Researcher: The target is cysteine proteinase inhibitor 1 from Actinidia chinensis var. chinensis: GRKRVAAGGWRPIENLNSAEVQDVAQFAVSEHNKQANDELQYQSVVRGYTQVVAGTNYRLVIAAKDGAVVGNYEAVVWDKPWMHFRNLTSFRKV

The starting design is an antibody Fv: VH: QVQLQQWGAGLLKPSETLSLTCAVYGGFSSISFWSWIRQPPGKGLEWIGEINRKGNTHYNPSLKSRVTMSVDTSKNQFSLKVSSVTAADTAVYFCARTRPPIGGFDVWGKGTTVTVSS VL: QSVLTQPPSASGTPGQRVSISCSGSSSNIGLYDVWWYQQLPGTAPKLLIFGDDERPSGVPDRFSGSKSGTSASLAISGLRSEDEADYYCAAGPLSSKLYVFGTGTKVTVL

How does it sit on the target?

Modeller: It has no reliably predicted placement. Every structure and outcome here is computed rather than measured. Binder residues are marked HC for heavy chain or LC for light chain, and numbering is sequential along each chain. Each mutant is built on and compared with the best design so far, the template.

Researcher: Is LC G30Q + LC G51Q + LC K97Y expected to enhance or reduce affinity?

Modeller: Neither; it is predicted to fare as poorly as the start. Polar glutamines in CDR-L1 and CDR-L2 and an aromatic ring in CDR-L3 leave the placement unresolved, so the template stays.

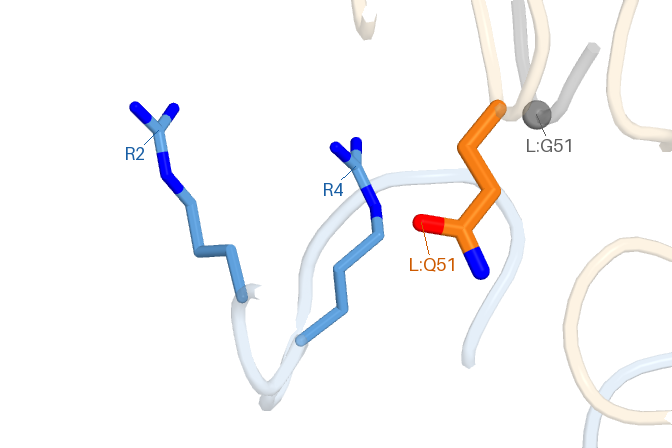
LC G51Q with target R2 and R4, showing the old side chain in gray, the new in orange and target residues in blue. Here and below, any dashes link polar atoms that lie close in one sampled model; some don't hold up in repeat predictions, and the text doesn't count them.

Researcher: How would you categorise HC E50Y + HC R99L + LC D33K?

Modeller: Affinity-neutral in the prediction, and not kept. Removing charges in CDR-H2 and CDR-H3 while reversing one in CDR-L1 still gives no trustworthy interface to interpret.

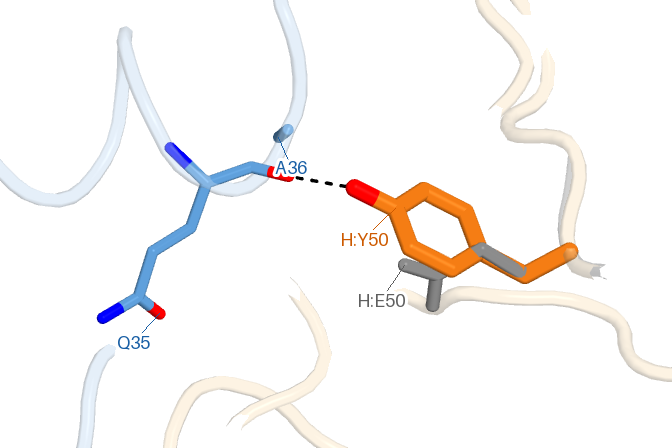
HC E50Y with target Q35 and A36, the old binder overlaid on the new pose.

Researcher: Is the LC K97L mutant predicted to bind more strongly?

Modeller: No, it looks equally poor in the model. Replacing this CDR-L3 lysine with hydrophobic leucine does not settle the Fv, and the start remains the template.

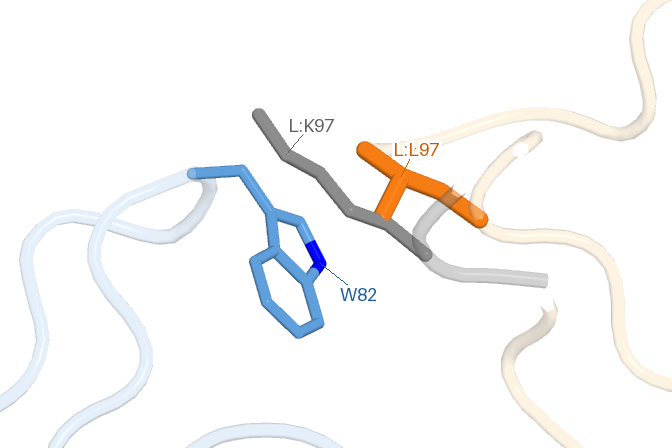
LC K97L with target W82.

Researcher: Should I prioritize HC G103S?

Modeller: Yes, predicted binding rises, and this becomes the template. The Fv now has a defined pose, with the CDR-H3 serine grazing target A54. So faint a contact hardly explains the gain. Serine allows less backbone freedom than glycine and may steady the loop.

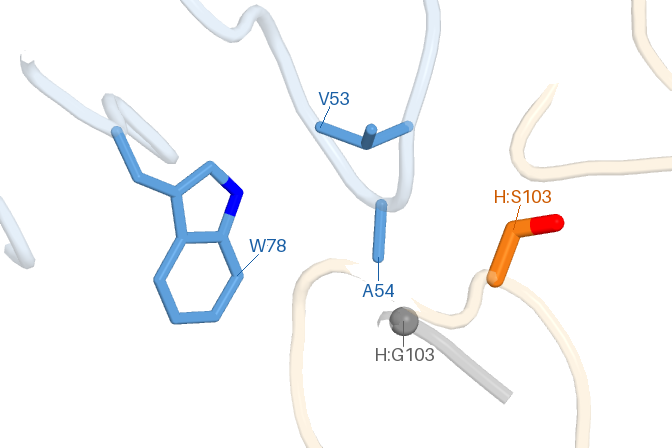
HC G103S with target V53, A54 and W78.

Researcher: Would you expect HC F33L + HC N56Y + LC L31R to enhance or reduce affinity?

Modeller: It is expected to reduce it, and is dropped. In the template, HC F33 in CDR-H1 rests against target W78, K80, M83 and F85. HC N56 in CDR-H2 meets target M83 and H84, hydrogen-bonding to the former's backbone, while LC L31 brushes target V52. The mutant loses its reliable pose, and no single change can be blamed.

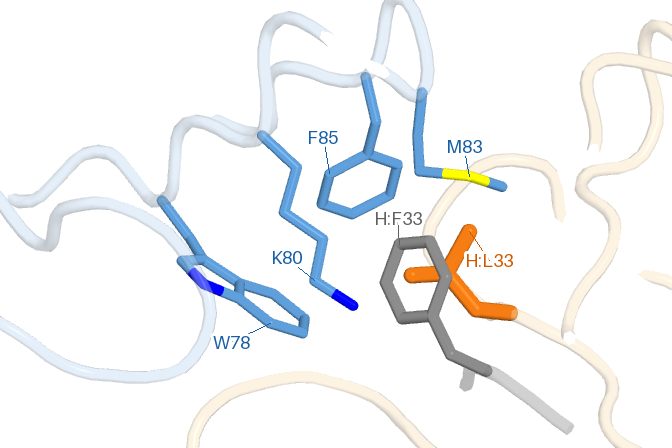
HC F33L with target W78, K80, M83 and F85.

Researcher: Which category fits HC F33L + LC D53L + LC P93W?

Modeller: Affinity-reducing, as modelled, so the template stands. Besides removing the HC F33 ring, it puts a bulky tryptophan where a CDR-L3 proline lay against target A54 and W82. LC D53 in CDR-L2 had no consistent contact. The placement again becomes uncertain, and the changes' effects cannot be separated.

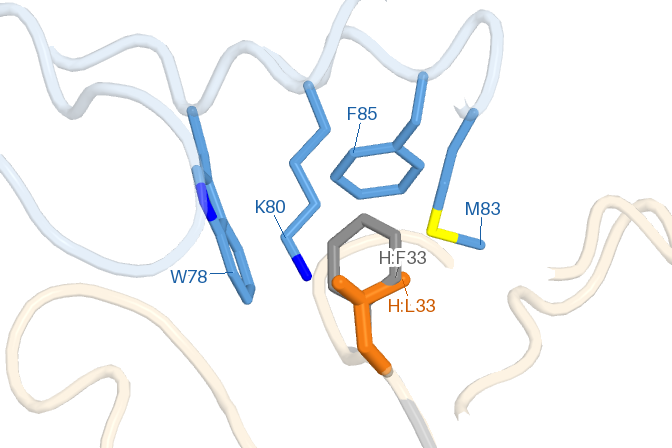
HC F33L with target W78, K80, M83 and F85, the old binder overlaid on the new pose.

Researcher: Is LC G92F predicted to bind more strongly?

Modeller: Yes, it appears stronger in the model and is carried forward. The CDR-L3 glycine made no lasting contact, whereas phenylalanine reaches target A54 and W82, plausibly burying nonpolar surface. The pose shifts: LC D33 now meets target V53, and LC L94 meets target V52 and W82. HC N56 loses its hydrogen bond, and LC P93 leaves target A54.

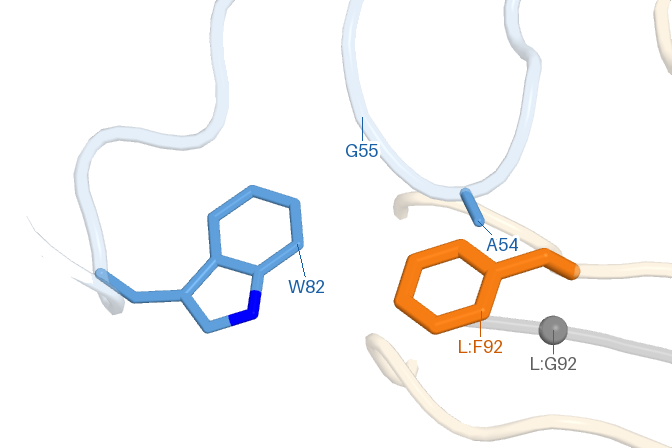
LC G92F with target A54, G55 and W82.

Researcher: Does LC K97Y deserve priority?

Modeller: No, predicted binding falls, so lysine stays. Either side chain lies against target W82. The mutant even adds contacts elsewhere, including HC I31 with target N87 and HC S103 with target W78, so the contacts do not explain the decline.

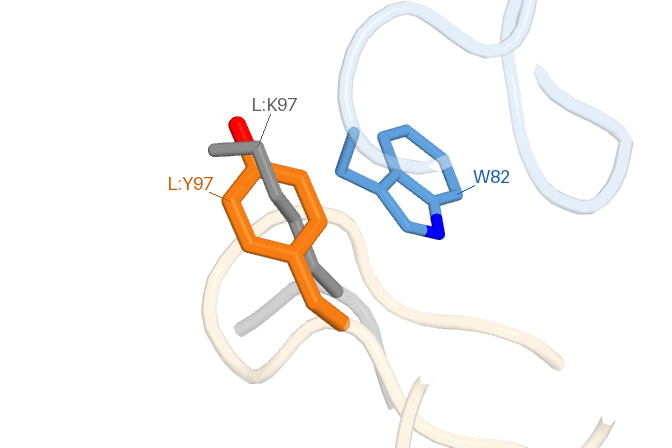
LC K97Y with target W82.

Researcher: Is LC F92L expected to be enhancing or reducing?

Modeller: Expected to be reducing, and phenylalanine is retained. Leucine keeps target A54 but misses W82, suggesting that the ring's reach matters. Elsewhere, LC Y32 leaves target V52 and LC Y99 leaves target A54. Gains such as the restored HC N56 hydrogen bond apparently do not compensate.

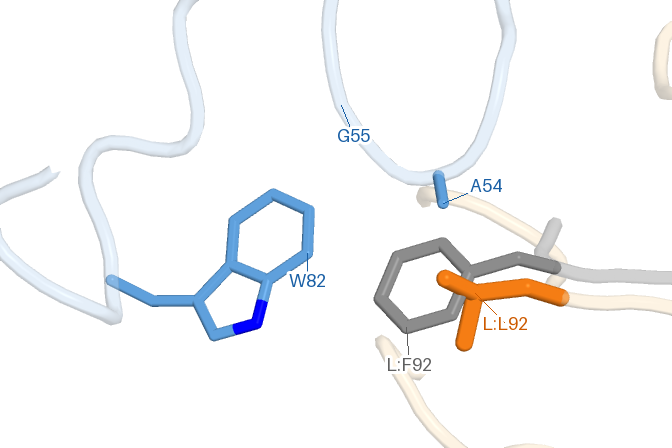
LC F92L with target A54, G55 and W82.

Researcher: Categorise HC P101H + LC Y32S + LC D33V.

Modeller: Strongly affinity-enhancing in the prediction, and all three enter the template. In CDR-L1, LC D33 touched target V53; valine contacts both Q51 and V53, and its backbone hydrogen-bonds to that of target V52. LC S32 only skims target V52, where tyrosine had rested. In CDR-H3, HC P101H trades a glancing contact with target V53 for one with N57.

Elsewhere, HC I31 gains target N87, HC S103 gains target W78, and HC N56 regains its hydrogen bond to target M83 while losing its packing there. Valine may suit this nonpolar strand edge better than a charged aspartate, but no mutant isolates its share.

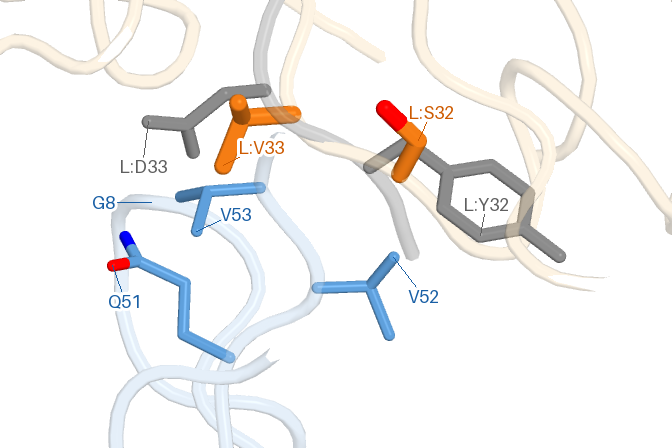
LC D33V and LC Y32S with target G8, Q51, V52 and V53.

Researcher: Is HC F33L alone predicted to strengthen binding?

Modeller: No, predicted binding is comparable, and the template keeps phenylalanine. Leucine holds target W78, K80 and F85 but loses M83, which picks up contacts from HC N52, HC N56 and HC H58. An aromatic ring seems dispensable here. The earlier mutants containing this change may have suffered from their other changes, though their template was different.

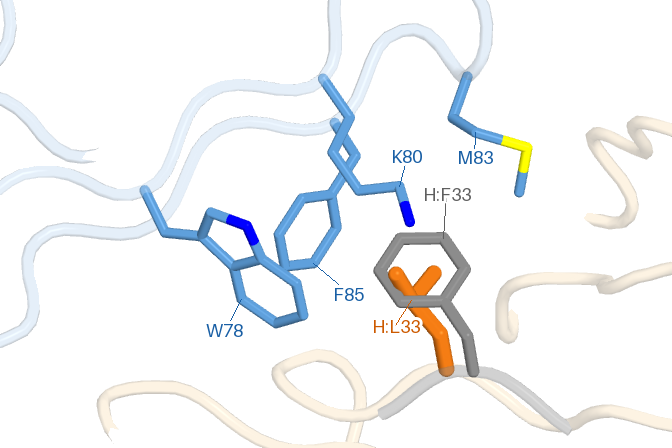
HC F33L with target W78, K80, M83 and F85.

Researcher: Should I prioritize LC F92L on this template?

Modeller: No, computed binding falls again, and it is discarded. Phenylalanine now spans target V53, A54 and W82, while leucine retains only A54. LC W35 also leaves target V53, and LC G30 loses its backbone hydrogen bond to target R11. A decline on both templates supports the idea that the ring bridges this patch.

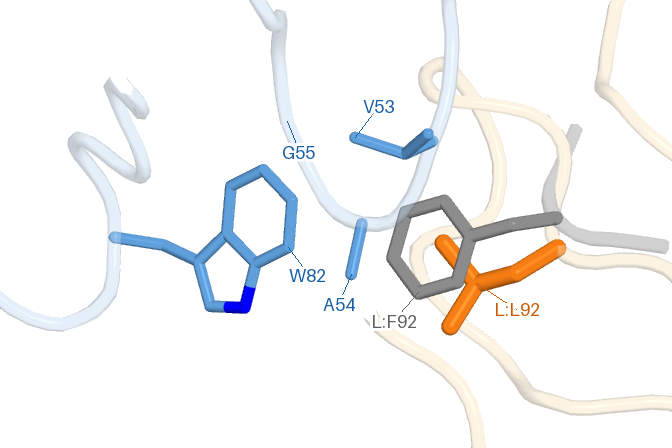
LC F92L with target V53, A54, G55 and W82.

Researcher: Is HC E50Y expected to raise or lower affinity?

Modeller: It is expected to lower it greatly, so glutamate stays. This CDR-H2 residue forms a salt bridge with target K80 and lies against M83. Tyrosine keeps the latter contact and hydrogen-bonds to target K80 and W82, but cannot balance the lysine's charge, which is probably the main cost. LC F92 also loses target V53, although HC H101 gains contacts with target R2.

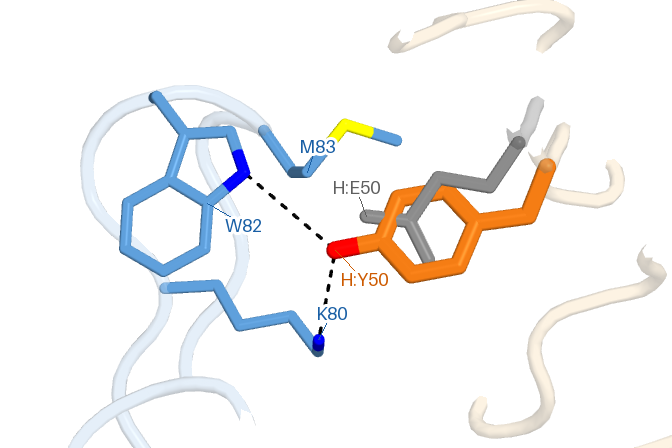
HC E50Y with target K80, W82 and M83.

Researcher: How would you classify HC I31R + LC S32T + LC D52N?

Modeller: As affinity-neutral in the model; none is adopted. In CDR-H1, isoleucine touched target F85 and N87, whereas arginine gives up F85 and adds a hydrogen bond to N87. Threonine sits more fully against target V52. In CDR-L2, aspartate touched target G8 and hydrogen-bonded to the G9 backbone, while asparagine merely brushes both. The gains and losses may cancel.

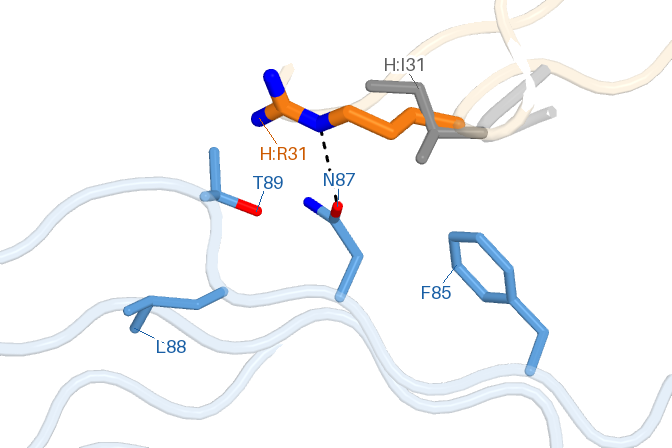
HC I31R with target F85, N87, L88 and T89.

Researcher: Is the LC L94V mutant predicted to bind more tightly?

Modeller: No, it is predicted to be comparable, and leucine remains. The CDR-L3 leucine reaches target V52, G55 and W82; the shorter valine keeps only V52. Meanwhile, the LC G30 hydrogen bond moves from target R11 to R4, which LC L31 also meets. Either the lost contacts matter little or the new ones offset them.

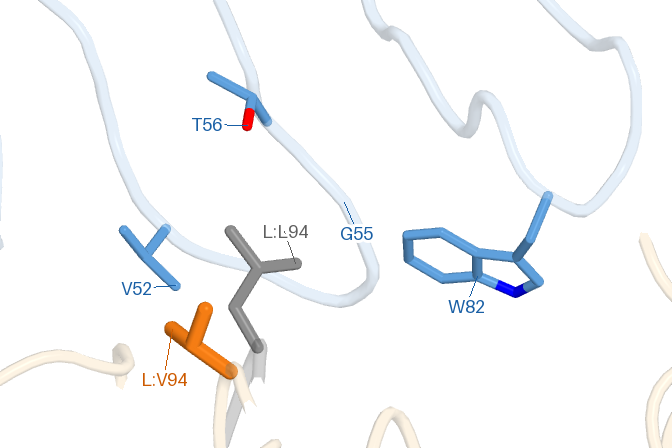
LC L94V with target V52, G55, T56 and W82.

Researcher: Should HC S30D + LC L31V + LC K97F be a priority?

Modeller: No, modelled binding falls, and the template is unchanged. HC residue 30 only grazes target F85 either way. LC L31 rested against target V52, but valine just skims it and target R11. Phenylalanine meets target W82 as lysine did, while LC L94 loses target G55 and W82. This echoes the decline with LC K97Y alone, but the ring cannot be singled out.

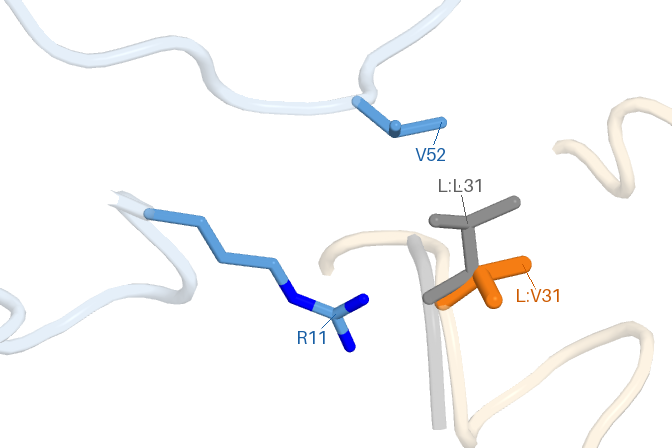
LC L31V with target R11 and V52.

Researcher: Is LC D52T expected to enhance or reduce affinity?

Modeller: It is expected to do neither, so aspartate stays. Threonine loses the hydrogen bond to the target G9 backbone and scarcely reaches G8, while HC P100 gains target T89. Together with the asparagine-containing mutant, this suggests that the bond is dispensable.

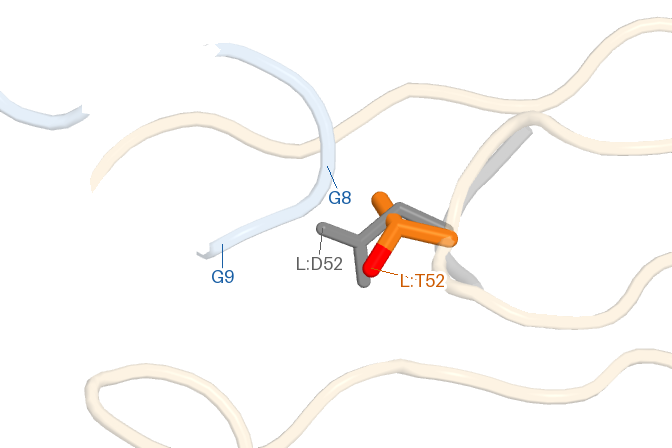
LC D52T with target G8 and G9.

Researcher: Which design is best overall?

Modeller: The one carrying HC P101H + HC G103S + LC Y32S + LC D33V + LC G92F. It is predicted to be far better than the start, with a confidently modelled interface. Its sequence is: VH: QVQLQQWGAGLLKPSETLSLTCAVYGGFSSISFWSWIRQPPGKGLEWIGEINRKGNTHYNPSLKSRVTMSVDTSKNQFSLKVSSVTAADTAVYFCARTRPHISGFDVWGKGTTVTVSS VL: QSVLTQPPSASGTPGQRVSISCSGSSSNIGLSVVWWYQQLPGTAPKLLIFGDDERPSGVPDRFSGSKSGTSASLAISGLRSEDEADYYCAAFPLSSKLYVFGTGTKVTVL

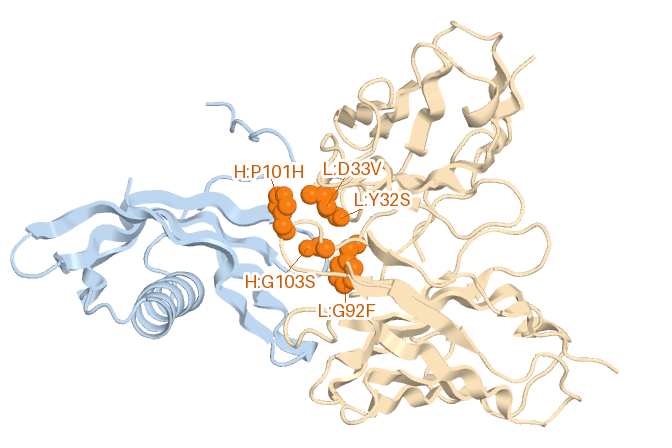
The whole final complex, with the target pale blue, the binder pale orange and side chains that differ from the start as orange spheres.

Researcher: What does this target want from a binder?

Modeller: The predictions favor nonpolar cover over target V52, V53, A54 and W82, together with a negative charge at target K80. The clearest choices are phenylalanine at LC 92, spanning that patch, and glutamate at HC 50 for the salt bridge. They also favor serine over glycine at HC 103, beside target V53 and W78. Valine at LC 33, pairing its backbone with target V52, is favored in company with LC S32 and HC H101.

HC 33 covers target W78, K80 and F85 with either phenylalanine or leucine. LC 94 accepts leucine or valine, and LC 52 tolerates losing its charge. The predictions argue against tyrosine at HC 50, leucine or glycine at LC 92, and tyrosine, perhaps also phenylalanine, in place of lysine at LC 97. Added contacts alone are no assurance of better predicted binding.